Scientist: What surface does this minibinder cover on its target, a bacterial arsenate reductase?

Colleague: It covers a helix, the loop that follows it, and neighbouring strands and loops. All the structures and binding effects we discuss are computed, not measured.

Scientist: The target sequence is: MLTVYGISNCDTIKKTLNWLKSNQMEFLFHDYKKQGVSRETIENWLSQTDWTTLVNKAGTTFKALSDEQKAAIVDSQSALELMLEKPSLIKRPVIENSGKIVKIGWKPEGL

The starting binder is: QHHHQIYKNFPEFQEAMIRFFMDIFGYTEEEVRNHPNIMQLMRDQYRPVMRRQAELRREERRRHHHHQ

This is the structural model for those sequences.
């Protein structure tokens, strides 16, 4: 199953979903902000990629973290806990097919 | 307003999917063709897409017969 994770207000998400609809693709959309993200989902991603690839350090949510919160993110487990609390820290989109990552973020490299 | 894209065969569908990943996500064509998860996505989606396309064509034919 093709699944797109992100936030519906993002222009790249809108373009992605519109293309999928116009092409009769079968997919699910998961809105981070409305639904959060399960521990199992983030654990599945961390089994395939490094936590530094998943965390959006360039966004306002990360920049608003306290110095204590930033210093606490030192490994995949501490990153997992913070992403569960603050799903907006996860890069968008994350695209998966049957649990396998197809894309993280909208740039060629994991920013 | 709501034009549906229609494909004749798998190569046409594959080229459209390659273009999609290049245009929206900045992959090169080579990167897409060598991405096992993207290639598997194309294979997984082809039959559902063609089935949906066939349904749309049947609906269009019924409408034309009704208006004759």
């Amino acid at each position: 199953m093709l699944t797109v994770y992100g936030i519906s207000n993002c222009d790249t998400i809108k373009k992605t979903l519109n293309w999928l609809k116009s092409n009769q693709m079968e997919f699910l959309f998961h809105d981070y902000k409305k639904q959060g993200v399960s521990r199992e989902t983030i654990e599945n991603w961390l089994s395939q990629t490094d936590w530094t690839t998943l965390v959006n350090k360039a966004g306002t949510t990360f920049k608003a973290l306290s110095d204590e919160q930033k210093a606490a993110i030192v490994d995949s487990q501490s990153a997992l806990e913070l992403m569960l609390e603050k799903p907006s820290l996860i890069k968008r989109p994350v695209i998966e097919n049957s649990g396998k990552i197809v894309k993280i973020g909208w740039k060629p490299e994991g920013l | 307003q709501h034009h549906h894209q229609i494909y004749k065969n798998f190569p046409e569908f594959q080229e459209a999917m390659i273009r999609f990943f290049m245009d929206i996500f900045g992959y090169t064509e080579e990167e897409v063709r060598n991405h096992p998860n993207i290639m598997q996505l194309m294979r997984d989606q082809y039959r559902p897409v063609m089935r949906r396309q066939a349904e749309l064509r049947r609906e269009e034919r019924r409408r034309h017969h009704h208006h004759q």

Each step mutates the parent sequence, the best design so far. Could you check whether Ile24Thr + Asp44Tyr gives the target a stronger partner?

Colleague: No, a far weaker one is predicted. Binder Ile24, in the first helix, rests against target Lys15, while the smaller, polar threonine meets Trp106 instead. In the third helix, tyrosine loses Asp44's hydrogen bond to target Asn97. Either change could be responsible.

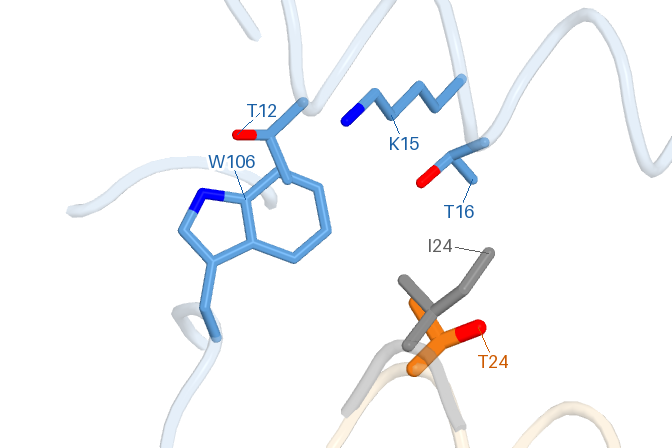
Ile24Thr near target Lys15 and Trp106, with the old side chain gray, the new one orange and target residues blue. Dashes in these pictures mark polar contacts in a single prediction; the text goes by what most predictions agree on, which may be fewer bonds.

Scientist: What is the predicted verdict on Phe13Ser + Ile24Thr + Phe25Met + Tyr27Val: tighter, looser or the same?

Colleague: Much looser, with no reliable pose. In the parent, binder Phe13 covers target Met25, Phe25 lies against Pro93, Ile95, Lys103 and Trp106, and Tyr27 hydrogen-bonds to Val102's backbone. Removing these rings together may strip away too much buried surface.

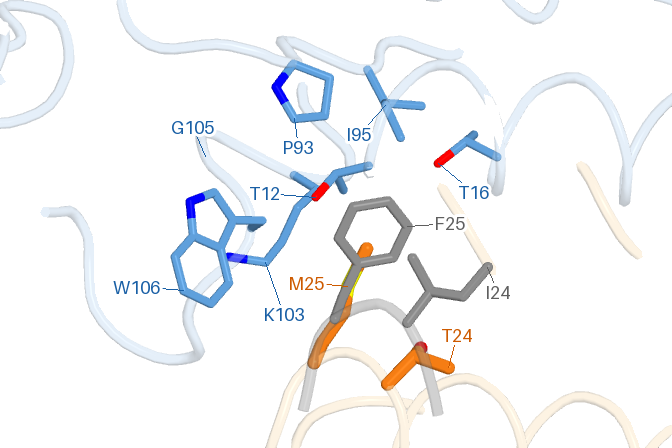
Phe25Met and Ile24Thr, laid onto the parent's pose, near target Ile95, Lys103 and Trp106.

Scientist: If we introduce Ile6Phe + Phe25Leu, should we expect an improvement?

Colleague: Yes, improvement is expected, and this becomes the parent sequence. Binder Leu25 gives up target Pro93 and Trp106 but keeps Ile95 and Lys103, adding a backbone hydrogen bond to Lys103. Binder Ile24 also reaches target Trp19. The smaller leucine may let the helix settle closer. Loop position 6 has no lasting contact either way, but could still contribute.

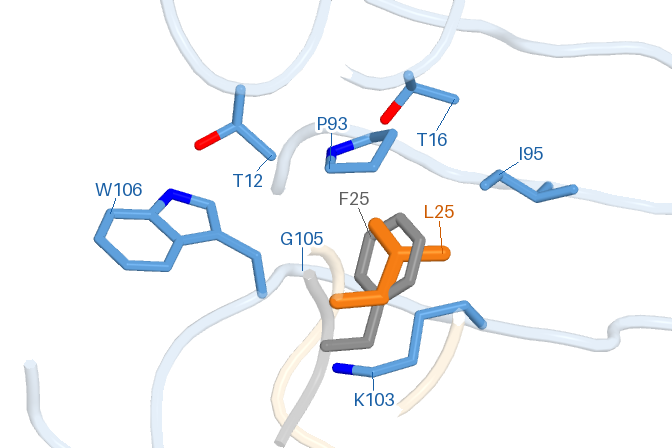
Phe25Leu near target Pro93, Ile95, Lys103 and Trp106.

Scientist: Which word fits the predicted binding of His4Tyr + Lys8Arg, stronger or weaker?

Colleague: Neither; it is about equal, so the parent stays. In the binder's opening loop, position 4 trades a hydrogen bond with target Gln24 for packing against Ser22, perhaps an even exchange. Position 8 stays positively charged and makes no steady contact.

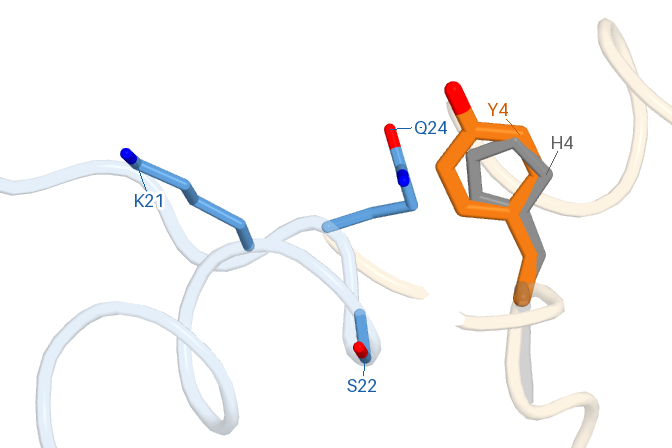
His4Tyr near target Ser22 and Gln24.

Scientist: What verdict would you give Ala16Ser + Leu25Phe?

Colleague: Unfavourable; predicted binding goes down. Binder Phe25 regains target Pro93 and Trp106, but its backbone bond to Lys103 goes, as does binder Ile24's contact with Trp19. This again suggests that leucine fits better, although binder Ser16, which only grazes target Trp19 and Asn23, may share the blame.

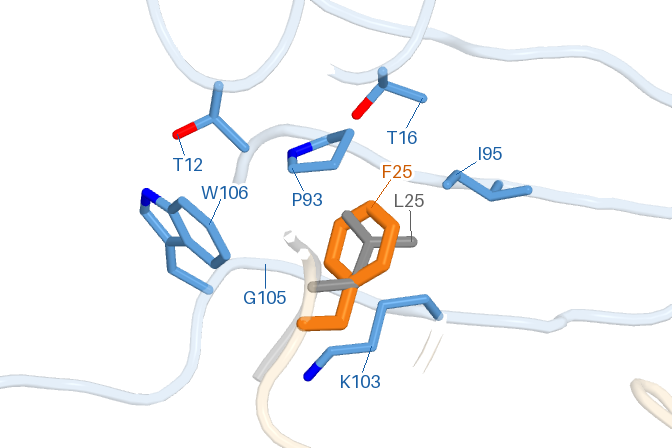
Leu25Phe near target Pro93, Ile95, Lys103 and Trp106.

Scientist: Does His4Tyr + Gln5His give the target a stronger partner?

Colleague: No, an equivalent one is predicted, and we keep the parent. Binder His4's hydrogen bond to target Gln24 and Gln5's backbone bond to Ser22 give way to glancing contacts. Those bonds may be worth little at an exposed chain end, where water competes for them.

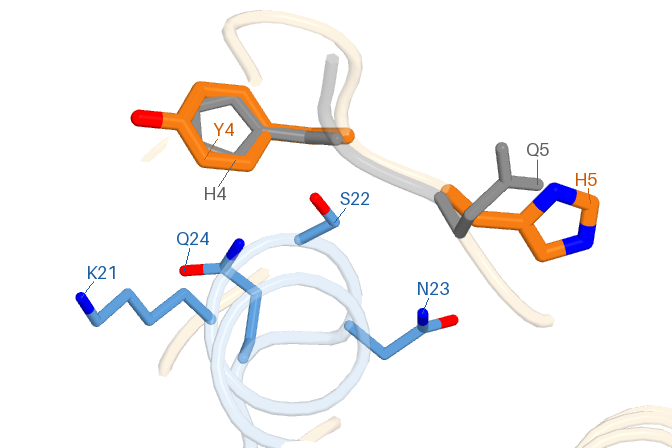
Gln5His and His4Tyr near target Ser22, Asn23 and Gln24.

Scientist: Is Met17Ile + Leu25Gln + Gln45Phe + Leu56Tyr tighter, looser or the same?

Colleague: Looser, by prediction. Binder Gln25 hydrogen-bonds to target Thr16 but leaves Ile95, possibly a poor trade in a greasy site. Binder Phe45 reaches target Leu2 but loses the bond to Glu26's backbone, and Tyr56 lets go of Gln24. Binder Ile17 keeps methionine's partners. No single cause is isolated.

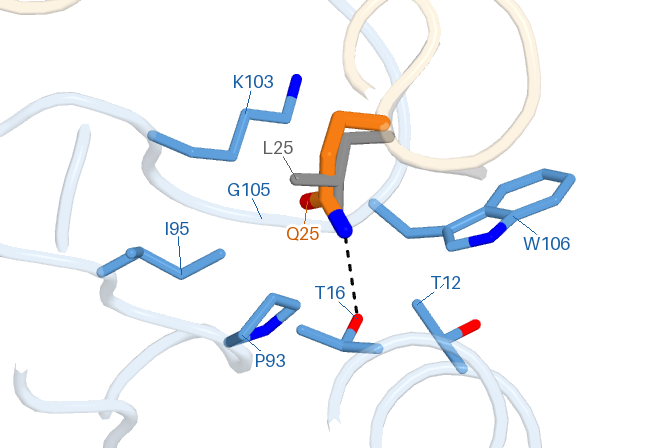
Leu25Gln near target Thr16, Ile95 and Lys103.

Scientist: Should we expect Phe20Tyr + Leu25Trp + Tyr27Glu + Gln45Ile to improve the binder?

Colleague: No, expect a steep decline, with no dependable placement on the target. Binder Phe20 normally lies against target Thr16 and Trp19, where an added hydroxyl might be hard to bury. Tryptophan may crowd Leu25's site, and glutamate removes Tyr27's ring from target Lys103, but these are guesses.

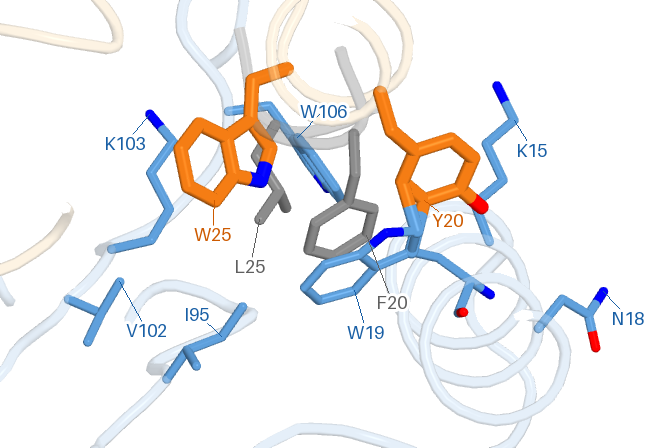
Leu25Trp and Phe20Tyr near target Trp19, Ile95, Lys103 and Trp106.

Scientist: Is His3Arg + Met17Ile + Leu41Ala + Asp44Met predicted to be stronger or weaker?

Colleague: Much weaker. Binder Met44 loses aspartate's hydrogen bond to target Asn97, and Ala41 no longer reaches Leu2. Binder Ile17 still touches target Trp19 and Met25, though its branched shape may fit less well than flexible methionine. Position 3 only skims target Ser22 either way.

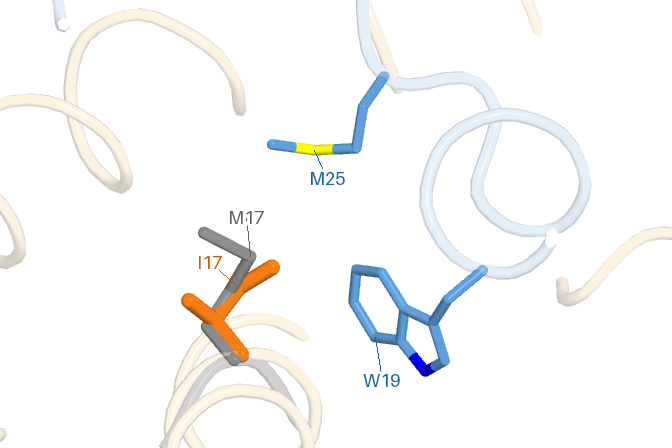
Met17Ile near target Trp19 and Met25.

Scientist: How would you judge Gln45Asn + Val49Ala?

Colleague: Neutral; predicted binding is flat, and the parent stands. Binder Asn45 keeps target Met25 but drops the bond to Glu26's backbone, while Ala49 keeps Gln24 and loses Met25. This stretch of the third helix seems to tolerate shorter side chains.

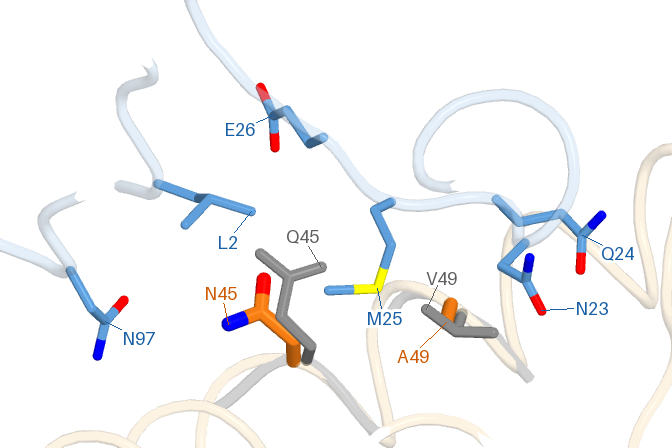
Gln45Asn and Val49Ala near target Gln24, Met25 and Glu26.

Scientist: Could you check whether His3Asn + Ile24Val + Leu25Ala + Ile38Met makes a stronger partner?

Colleague: It makes a far weaker one in the prediction. Binder Val24 leaves target Lys15 and Trp19 for Trp106, Ala25 loses Ile95, and Met38 only brushes Val102, which isoleucine packs against. Binder Phe20 also loses target Thr16, and Tyr27 its bond to Val102. Shrinking adjacent hydrophobic side chains may shift the whole fit.

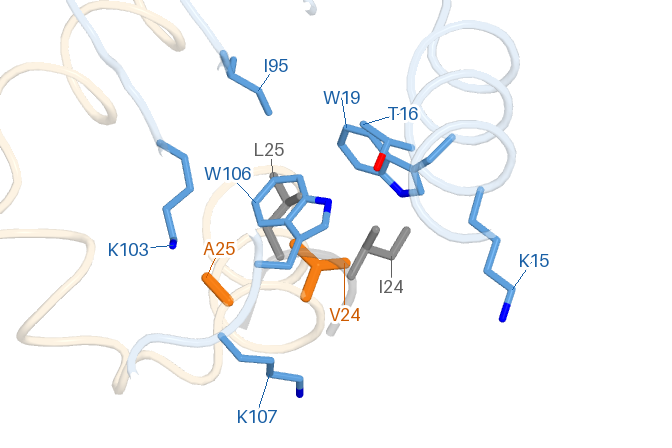
Leu25Ala and Ile24Val near target Lys15, Trp19, Ile95 and Trp106.

Scientist: Tighter, looser or the same for Leu41Ala + Gln45Ser?

Colleague: About the same is predicted, so the parent is unchanged. Binder Ala41 loses target Leu2 but keeps Asn97, and Ser45 keeps Met25 without bonding to Glu26. Both lost contacts look dispensable, which suggests that Leu41Ala alone does not explain the earlier drop when it accompanied Asp44Met.

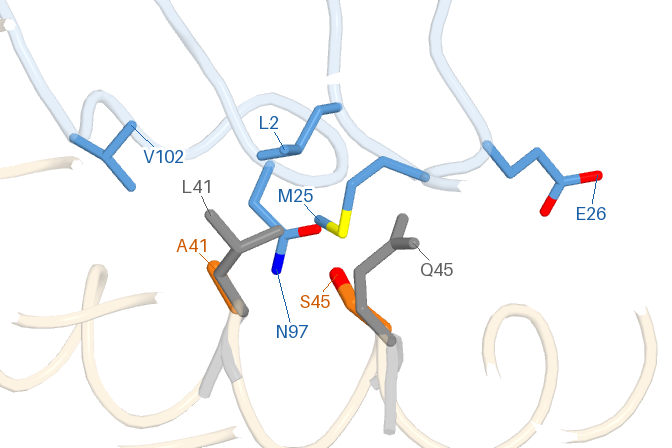
Leu41Ala and Gln45Ser near target Leu2, Met25, Glu26 and Asn97.

Scientist: If we introduce Ala16Leu + Arg52His, should the binder improve?

Colleague: No, expect a large decline, and the pose becomes uncertain. In the parent, binder Ala16 sits at the edge of target Trp19, and Arg52, in the third helix, lies against Gln24. Leucine might crowd the first site, or histidine might suit the second poorly.

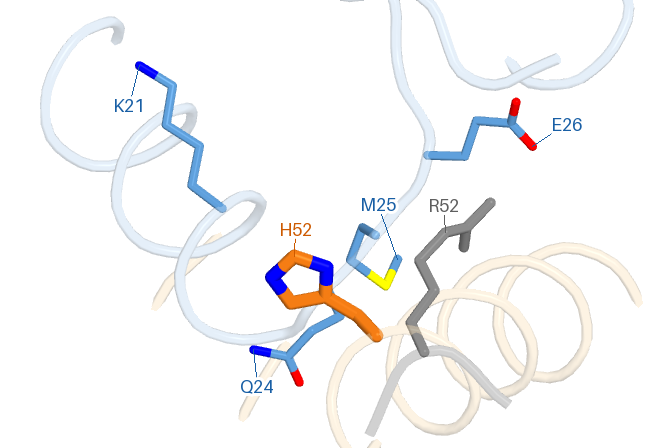
Arg52His, laid onto the parent's pose, near target Gln24 and Glu26.

Scientist: Pick a word for the predicted binding of Phe21Leu + Arg52His: stronger or weaker?

Colleague: Weaker, by a wide margin. Binder Leu21 loses the contact that phenylalanine makes with target Val102. Binder His52 gains hydrogen bonds to target Glu26 and Gln24's backbone, so added bonds are no guarantee. The missing ring is a plausible cause, but histidine appears in the previous decline too.

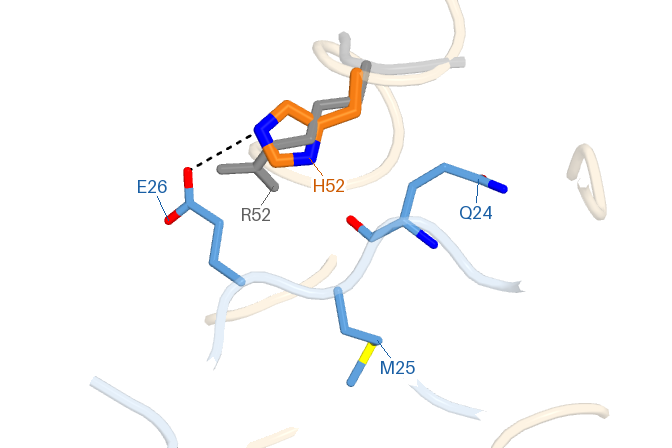
Arg52His near target Gln24 and Glu26.

Scientist: What is your verdict on Phe21Tyr + Arg52Lys?

Colleague: Unfavourable; predicted binding falls sharply. Binder Tyr21 hardly reaches target Val102, while Lys52 keeps arginine's charge and its contact with Gln24. Both replacements at position 21 loosen the Val102 contact, which hints at a close fit for phenylalanine, though Arg52 changes each time as well.

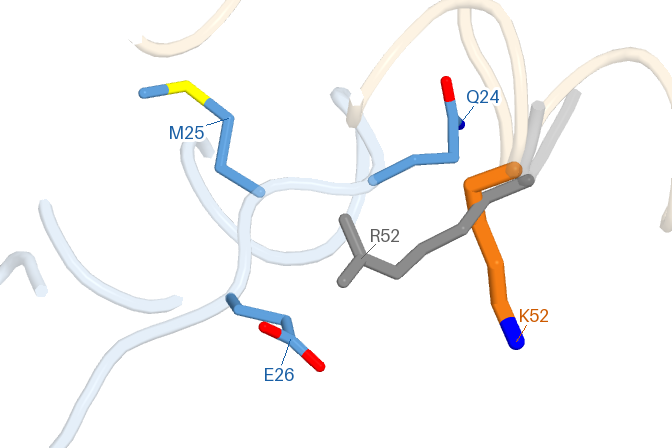
Arg52Lys near target Gln24 and Glu26.

Scientist: Does Tyr7His + Leu41Glu give the target a stronger partner?

Colleague: No, a much weaker one is predicted. Binder His7 keeps the hydrogen bond to target Asn23, and Glu41 still meets Leu2 and Asn97, so the contacts don't explain it. Since alanine is tolerated at 41, the cost may come from placing a charge beside target Leu2.

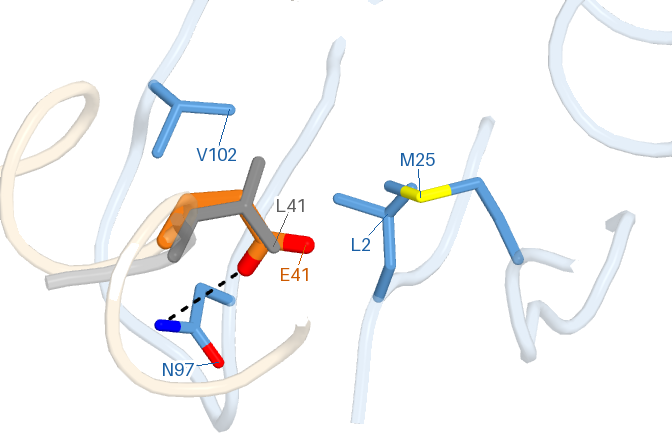
Leu41Glu near target Leu2, Asn97 and Val102.

Scientist: Is Phe13Met + Ile24Tyr + Leu25Arg + Leu41Phe predicted to be tighter, looser or the same?

Colleague: Far looser, and no trustworthy pose emerges. Arginine would put a positive charge where binder Leu25 meets target Ile95 and Lys103. Positions 24 and 41 gain bulk, and position 13 loses its ring against target Met25. Any of these could disrupt the fit.

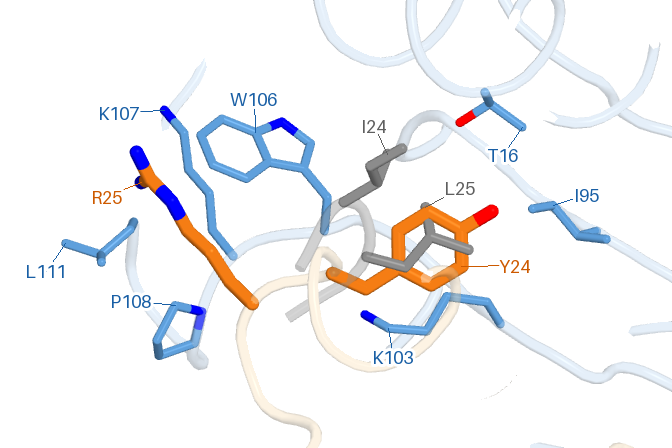
Leu25Arg and Ile24Tyr, laid onto the parent's pose, near target Ile95, Lys103 and Trp106.

Scientist: Should we expect improvement from His4Tyr + Gln5His + Tyr7Val + Met39Gln?

Colleague: Yes, improvement is expected, and all four mutations are kept. Binder Val7 gives up tyrosine's hydrogen bond to target Asn23, and His5 now bonds to Asn23 while holding the backbone bond to Ser22. Binder Tyr4 rests on target Ser22, and Phe6 reaches Gln24. His4Tyr + Gln5His is neutral by itself, so Tyr7Val may let the loop reseat, although Met39Gln, without steady target contact, could also help.

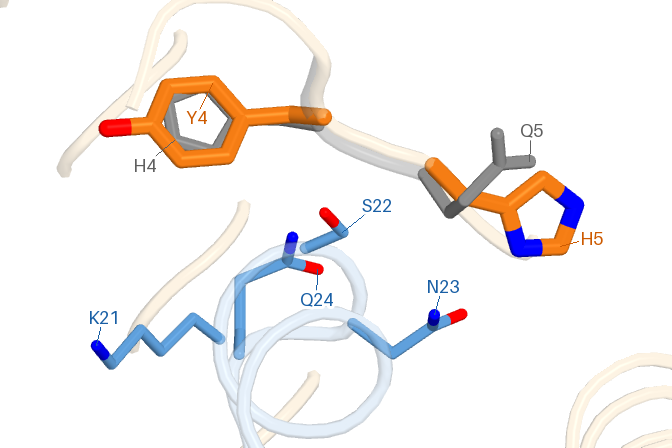
Gln5His and His4Tyr near target Ser22, Asn23 and Gln24.

Scientist: Which design is best overall?

Colleague: That one, carrying His4Tyr + Gln5His + Ile6Phe + Tyr7Val + Phe25Leu + Met39Gln. It is predicted to bind far better than the start, with a confidently modelled interface.

Its sequence is: QHHYHFVKNFPEFQEAMIRFFMDILGYTEEEVRNHPNIQQLMRDQYRPVMRRQAELRREERRRHHHHQ

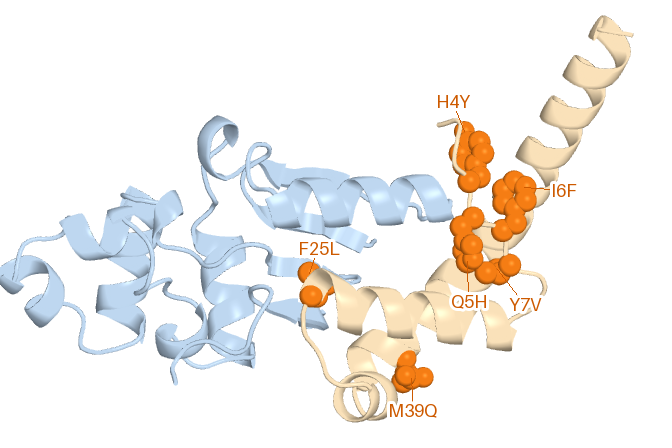
The final complex, with the target pale blue, the binder pale orange and side chains that differ from the start as orange spheres.

Scientist: So what does this target want from a binder?

Colleague: The predictions favor a hydrophobic first helix, with binder Phe13, Met17 and Phe20 covering target Met25, Trp19 and Thr16, Phe21 against Val102, and Ile24 against Lys15 and Trp19. At binder position 25 they favor a medium-sized aliphatic residue, leucine, against target Ile95 and Lys103, with Tyr27 nearby bonding to Val102's backbone.

The binder's opening loop does best following target Ser22 to Gln24, with His5 bonding to Asn23. In the third helix, the predictions favor keeping binder Ile38 on target Val102, Asp44 bonded to Asn97 and Arg52 against Gln24, while positions 41, 45 and 49 accept smaller residues.

They argue against charge at binder positions 25 and 41, smaller or bulkier residues at 24 and 25, and even conservative swaps at 21. Because the mutations come in groups, each of these preferences is an inference.